The binding site on this DUF695 domain-containing protein from Bacillaceae mixes exposed aromatic and aliphatic side chains with many acidic ones, spread over helices, strands and loops. A binder must cover the greasy patches without stranding the charges and backbone groups between them. All structures here were computed, and every gain or loss in binding is a prediction rather than a measurement.

Target sequence: MPIKRLFQKKDQAALFWQWFKEVQQDYYQLSEENYEPLFNQLEKKLRKVHKDLAFEFSADLINGKREFIISADGVEELFPVVRELVDQAPSLNGFDIIAFRQPSEEGCHISIDGLTLTDEDVYFDYLYDPEAELVDLRFFIKGFDAENMAYDQAVFIMMDTVLGEYDAATKVGSIEMRKLHEKEGLYSISELRKQVIR

Starting binder, a three-helix minibinder of 83 residues: MWYDKLKRWIRRILREYSGFLDEFEEGGETPSFWQKWRLKRDLRRMKELMEEFGVDSDDDFGEFLRRIIDSLEELLERLEERS

Folding the sequences together gives this model.
Amino acid sequence: MPIKRLFQKKDQAALFWQWFKEVQQDYYQLSEENYEPLFNQLEKKLRKVHKDLAFEFSADLINGKREFIISADGVEELFPVVRELVDQAPSLNGFDIIAFRQPSEEGCHISIDGLTLTDEDVYFDYLYDPEAELVDLRFFIKGFDAENMAYDQAVFIMMDTVLGEYDAATKVGSIEMRKLHEKEGLYSISELRKQVIR
Amino acid sequence: MWYDKLKRWIRRILREYSGFLDEFEEGGETPSFWQKWRLKRDLRRMKELMEEFGVDSDDDFGEFLRRIIDSLEELLERLEERS
């Protein structure tokens, strides 16, 4: 009796890719007139695999391929679902099918609620816990104001962008934010991946 | 749990659209129809989650969310004027 329930997840991933393979050209050639129903349908199909999955497409083709990212929006408990879904993906010439938002080496420029932060405004130090395999981070932010929620959100976005979805969720322990006074002994945000990923 | 879900949605939205809030230019490149679709969906979903969880706009968190929503709605209006 419960066996059908246990196998539904696997069936839904296979059904998703069977469907996508049949309709893939529509998602490769997206047009201004047809994108909304196509994206609504893709969302509906993806929700059958899991209701909290998200997806992203690259706006432009990259080396002739559209990036198709499947994401759990940082919810670590869903990472096995994303990995299993992407691992079952067929090879499609028009698509790069990618699990999780990827790290970026591009500079960050984040504007929230009147606050603007860039890579040059944020520094950090860290403490590695080898038993937990987590890195506790302290961010030092130019002009930091603990009562301004925009700083908190900007730093989290910067961390997610630099580390990527998977590492941000699985490698980082505690996070603390402080006002930047002196840069000595601190790392620039561009070094974050090197220090977190051991 | 629900508070963490809202925070994840806010970060997702802000990561995708924060640059557009300050850099939407006359004569600049228009965000793709894909980006417009995502903005509409994410904005609606955030409002639905706030209503579902009873987020009060009178506390500091609620006021912050309202300002973010207002900024994103303004962005969406400007994007639709170009269509």
């Amino acid at each position: 009796m419960p066996i059908k329930r246990l196998f539904q997840k696997k069936d839904q991933a296979a059904l998703f890719w069977q469907w996508f393979k049949e309709v893939q050209q529509d998602y490769y050639q997206l047009s201004e007139e047809n994108y909304e129903p196509l994206f609504n349908q893709l969302e509906k199909k993806l929700r059958k695999v899991h209701k909290d999955l998200a997806f992203e497409f690259s706006a432009d083709l990259i080396n002739g391929k559209r990036e198709f990212i499947i994401s759990a929006d940082g919810v670590e408990e869903l990472f096995p679902v994303v990995r299993e879904l992407v691992d079952q993906a067929p090879s499609l010439n028009g698509f790069d099918i990618i699990a999780f938002r990827q790290p970026s080496e591009e500079g960050c420029h984040i504007s929230i609620d009147g606050l603007t932060l860039t890579d040059e405004d944020v520094y950090f130090d860290y403490l590695y816990d080898p038993e937990a395999e987590l890195v506790d981070l302290r961010f030092f932010i130019k002009g930091f104001d603990a009562e301004n929620m925009a700083y908190d959100q900007a730093v989290f976005i910067m961390m997610d962008t630099v580390l990527g979805e998977y590492d941000a969720a699985t490698k980082v322990g505690s996070i603390e934010m402080r006002k930047l006074h002196e840069k000595e002994g601190l790392y620039s945000i561009s070094e974050l991946r090197k220090q977190v990923i051991r | 749990m629900w508070y963490d879900k809202l925070k994840r949605w806010i970060r997702r939205i802000l990561r995708e659209y924060s640059g557009f809030l300050d850099e939407f230019e006359e004569g600049g490149e228009t965000p793709s129809f894909w980006q417009k679709w995502r903005l509409k969906r994410d904005l609606r979903r955030m409002k639905e989650l706030m209503e579902e969880f009873g987020v009060d706009s009178d506390d500091d968190f609620g006021e912050f969310l309202r300002r973010i929503i207002d900024s994103l709605e303004e962005l969406l209006e400007r994007l639709e004027e170009r269509s």

Each candidate was made from, and compared with, the best design so far, called the parent. Changes always refer to the binder.

## D22E

With D22E in helix 1, predicted affinity held steady. Aspartate and glutamate both hydrogen-bonded to the target's S111, so the extra methylene apparently made little difference. The parent was kept.

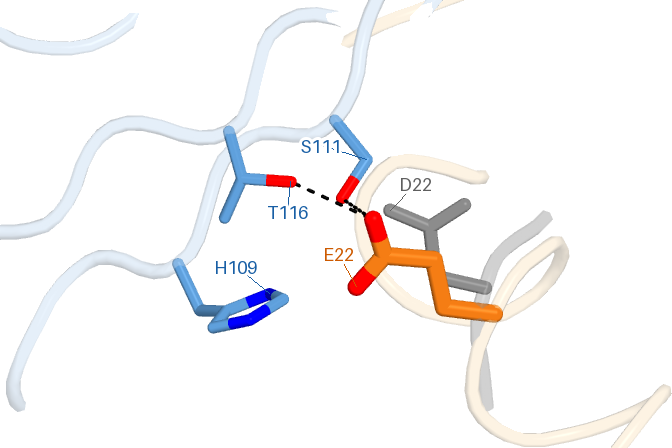
D22E beside target H109, S111 and T116, with the old side chain gray, the new one orange and target residues blue. The close-ups each come from a single predicted structure, whose polar contacts are dashed; the text goes by what most predictions agree on, which may be fewer bonds.

## R15Y and F64R

Combining R15Y in helix 1 with F64R in helix 3 lowered predicted affinity. In the parent, R15 formed a salt bridge with target D160, while F64 lay against target I112, M149 and their neighbors. Losing that bridge or putting charge on that patch could have hurt, but the candidate could not be placed reliably. It was dropped.

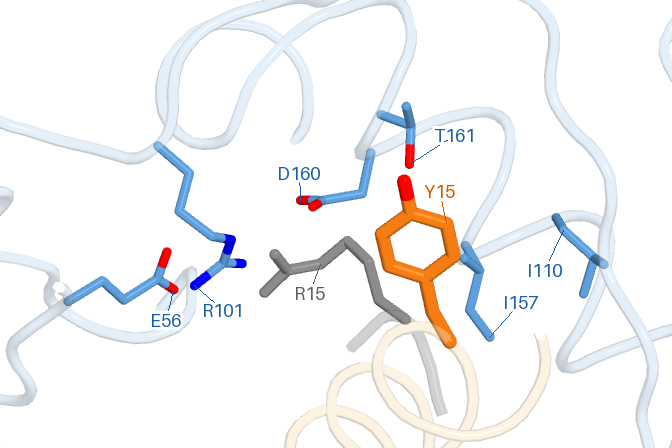
R15Y, with the candidate laid onto the parent's pose, near target R101, I157 and D160.

## W34S and R38I

W34S and R38I, both in helix 2, left predicted affinity about level. W34 had rested on target F39 and the F55–F57 strand, whereas serine kept only a hydrogen bond to the F57 backbone. Position 38 merely grazed the target either way. A new salt bridge from binder R45 to target D52 may have offset the lost packing. The parent stayed.

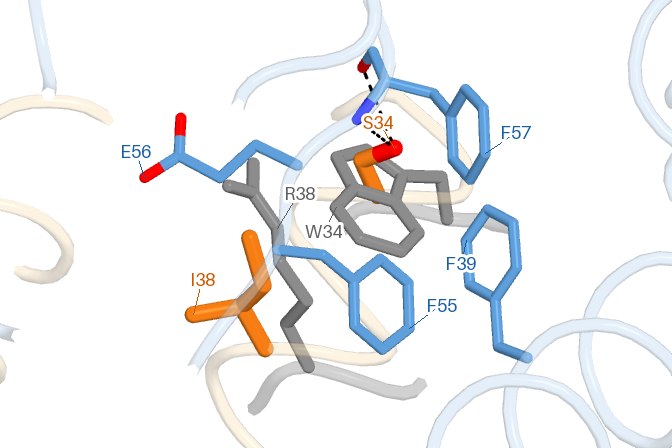
W34S and R38I beside target F39, F55, E56 and F57.

## S18N and R41F

The candidate carrying S18N in helix 1 and R41F in helix 2 was expected to be a stronger binder. Serine had simply touched target S111; asparagine hydrogen-bonded to the backbone of H109 and S111 and packed against I110. An amide suits exposed strand backbone because it both donates and accepts hydrogen bonds.

F41 still lay against target E43, giving up arginine's salt bridge there but also its closeness to the like-charged target R47. Either change could explain the gain, and both entered the new parent.

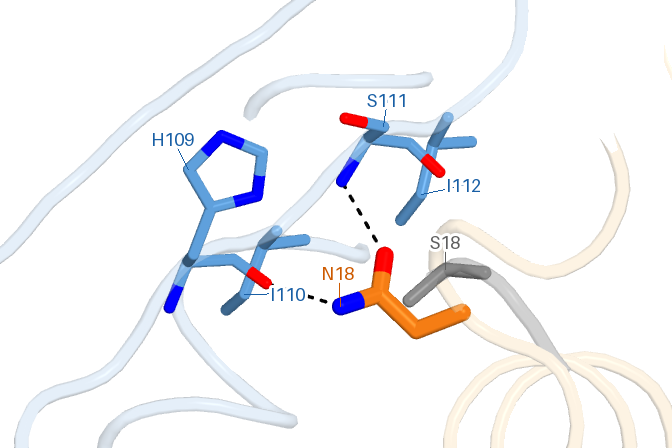
S18N along the target strand from H109 to I112.

## R8K and F33P

Predicted affinity fell sharply with R8K in helix 1 and F33P at the start of helix 2. R8 had leaned on target V75, while lysine only brushed D73 and G74. Proline retained phenylalanine's contacts with target E32 and Y35 but lost L30 and S31. Reduced coverage at either position was a plausible cause, and neither change was kept.

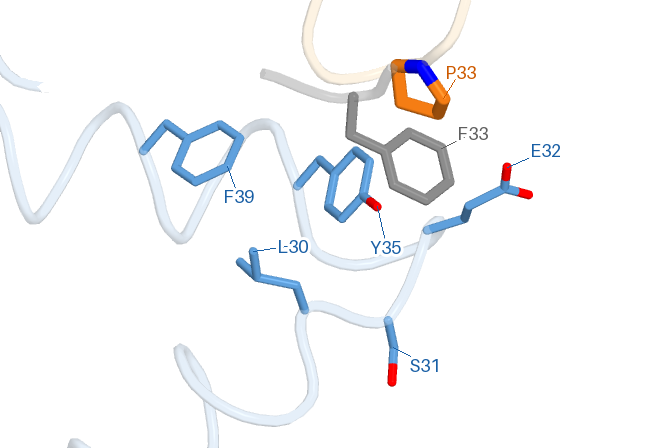
F33P near target L30, S31, E32 and Y35.

## F61R and F64Q

F61R and F64Q in helix 3 raised predicted affinity. R61 preserved the packing on target M149 and added a hydrogen bond to the A146 backbone. Q64 covered less surface than phenylalanine but hydrogen-bonded to target D113, N148 and the M149 backbone. Binder Y3 also gained contacts with target M149, D152 and Q153.

This loop-lined region seemed to suit side chains that pack with their stems and bond with their tips. The pair was carried forward together.

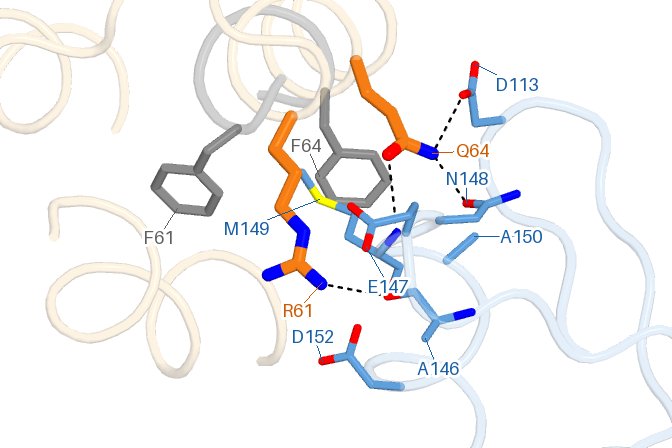
F61R and F64Q among target D113, A146, N148 and M149.

## R12Y and E16D

After R12Y and E16D in helix 1, predicted affinity was essentially unchanged. Tyrosine traded a salt bridge with target D73 for packing on D73, R101, D160 and E165. E16 had sat near the like-charged target E56, whereas D16 paired with target R101. The binder shifted, however, and its Y3 lost its contacts. Gains and losses may have canceled, and the parent remained.

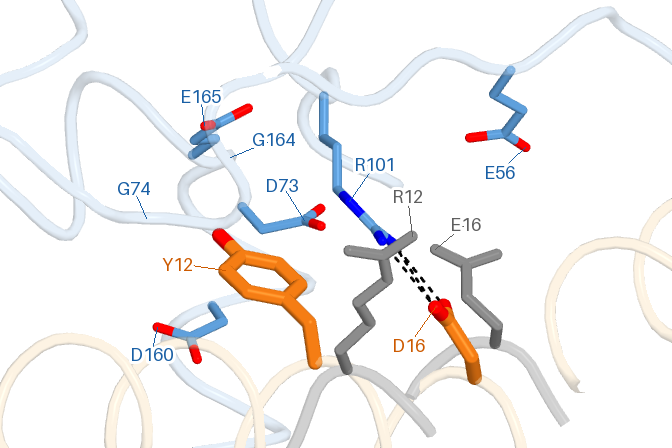
R12Y and E16D near target E56, D73, R101, D160 and E165.

## R11K and R38K

R11K in helix 1 with R38K in helix 2 was expected to give a much weaker binder. R11 had packed on target F156 and I157 and made a backbone hydrogen bond with Q153; lysine kept only F156. Binder Y3 and I10 also lost contacts. Position 38 was marginal throughout, so suspicion fell on position 11, where lysine preserved the charge but lacked arginine's broad, flat tip. The pair was discarded.

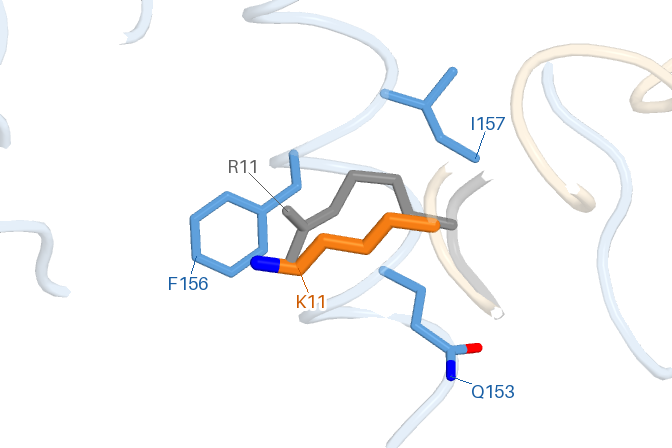
R11K beside target Q153, F156 and I157.

## F33P and Q64E

Pairing F33P in helix 2 with Q64E in helix 3 sent predicted affinity steeply down, and no dependable pose emerged. The change at 33 again removed the ring that covered target L30–E32 and Y35. Glutamate at 64 could not donate glutamine's hydrogen bonds and would probably repel target D113. The parent stood.

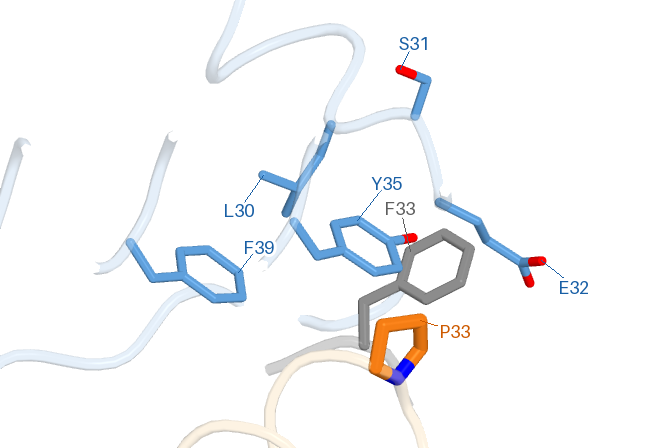
F33P with target L30, S31, E32, Y35 and F39.

## R15D and W37F

R15D in helix 1 and W37F in helix 2 produced a large drop in predicted affinity and left the pose uncertain. Aspartate would face target D160 with like charge where R15 had formed a salt bridge. W37 had spread over target Y35, F39 and F55 and hydrogen-bonded to N40, a bond phenylalanine cannot make. Either loss could have mattered, and neither change survived.

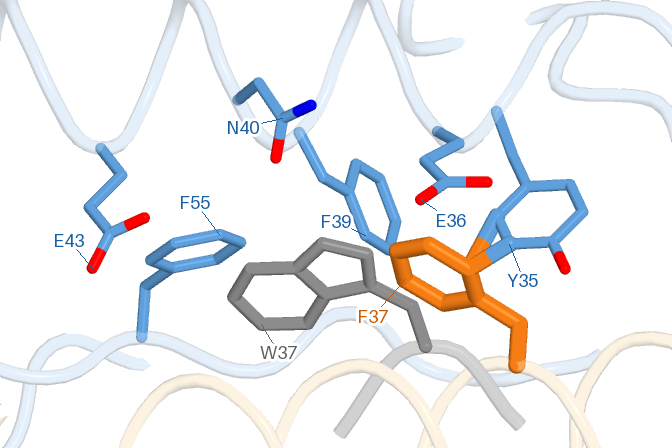
W37F among target Y35, F39, N40 and F55.

## R11S and N18D

With R11S and N18D in helix 1, the candidate was expected to bind far more weakly. Its placement was unreliable, so only the parent offered clues. Serine was probably too short to cover target F156 and I157, and aspartate lacked the donor group that asparagine could offer the H109 and S111 backbone. The candidate was set aside.

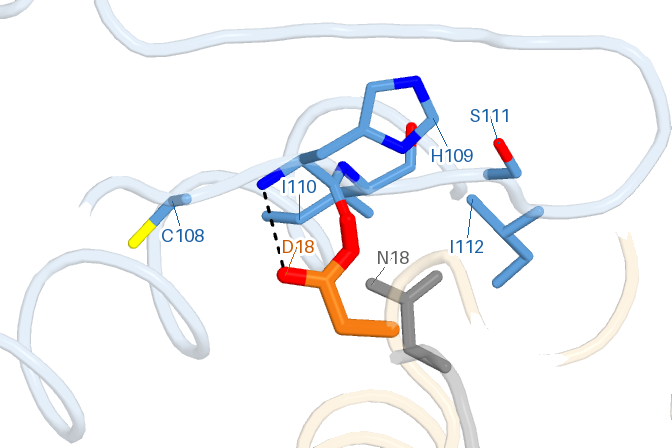
N18D beside target H109, I110 and S111.

## N18K and K40Y

N18K in helix 1 and K40Y in helix 2 cut predicted affinity heavily, again without a trustworthy pose. Lysine may have been too long for asparagine's place against the target's H109–S111 strand, and tyrosine could not reproduce K40's salt bridge with target E36. The parent was retained.

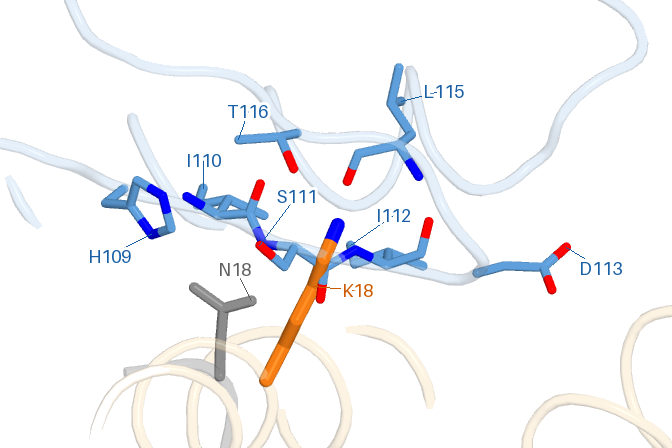
N18K, with the candidate laid onto the parent's pose, near target H109, I110 and S111.

## R12Q

R12Q alone, in helix 1, made predicted affinity fall a long way. No pose was well supported, but a neutral amide could not keep the salt bridge to target D73. Tyrosine had been tolerated here alongside E16D, perhaps because that candidate supplied replacement contacts. Arginine stayed.

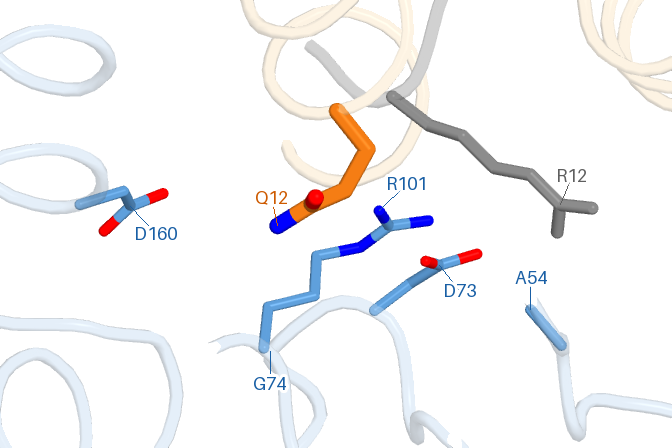
R12Q near target D73, G74, R101 and D160.

## E26R

Predicted affinity rose with the single change E26R in helix 1. Glutamate had made no lasting contact, whereas arginine packed on target H109 and hydrogen-bonded to both its side chain and backbone. The longer reach apparently extended the interface enough to outweigh binder R11's lost contact with target I157. This became the parent.

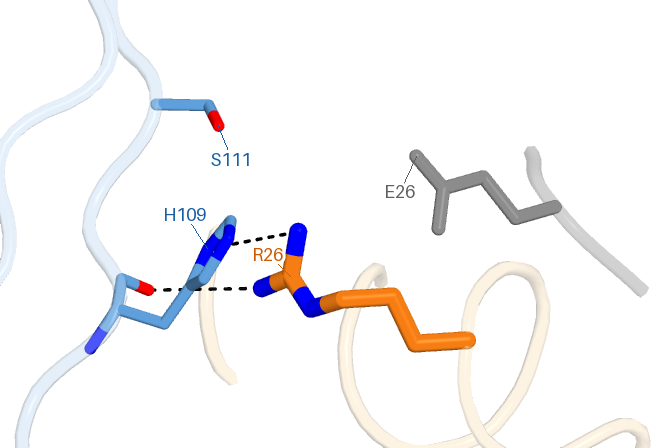
E26R beside target H109 and S111, with the old binder laid onto the new pose.

## W9K and R12Y

W9K with R12Y, both in helix 1, was expected to be a far weaker binder. W9 had not steadily touched the target, while K9 took over the salt bridge to target D73, and Y12 packed much as it had earlier. Yet the pose shifted, and binder Y3 and K7 lost their hydrogen bonds around target D152 and Q153. Similar Y3 losses had been tolerated before, so the contacts did not fully explain the drop. The pair was not kept.

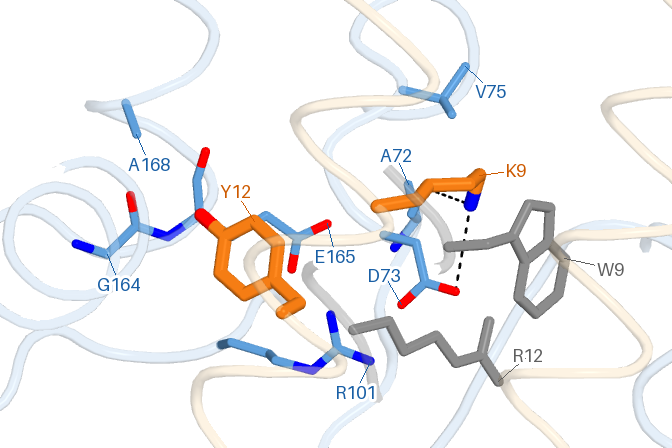
W9K and R12Y near target D73, R101 and E165.

## What the target wants

The best design carried S18N, E26R, R41F, F61R and F64Q. Its interface was modelled with confidence, and it was expected to be a much stronger binder than the start.

Final sequence: MWYDKLKRWIRRILREYNGFLDEFERGGETPSFWQKWRLKFDLRRMKELMEEFGVDSDDDRGEQLRRIIDSLEELLERLEERS

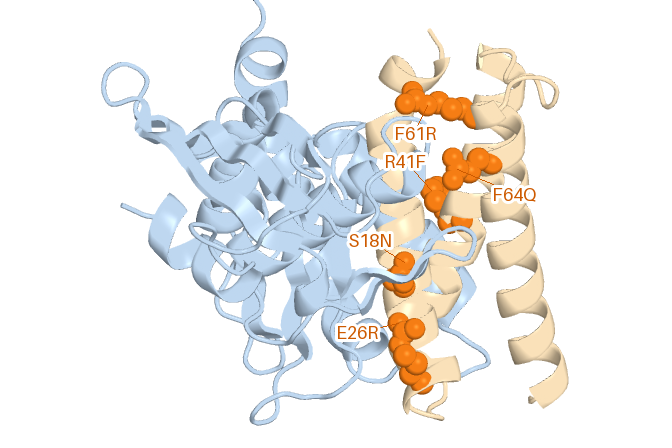
The final complex, with the target pale blue, the binder pale orange and the changed side chains as orange spheres.

In helix 1, the predictions favored arginine at binder positions 12 and 15 for target D73 and D160, and at 11 for packing on target F156. They also favored a neutral amide at 18 and an arginine at 26 along the target's H109–S111 strand. In helix 2, they favored large aromatics at 33 and 37 over the target's Y35 region, with phenylalanine at 41; W34 could be replaced, at least alongside R38I. In helix 3, they favored arginine at 61 and glutamine at 64 around target M149 and D113.

Changes to avoid included glutamine at 12 and, judging only from paired changes, shorter side chains at 11, replacing R15, charge at 18 or 64, and proline at 33.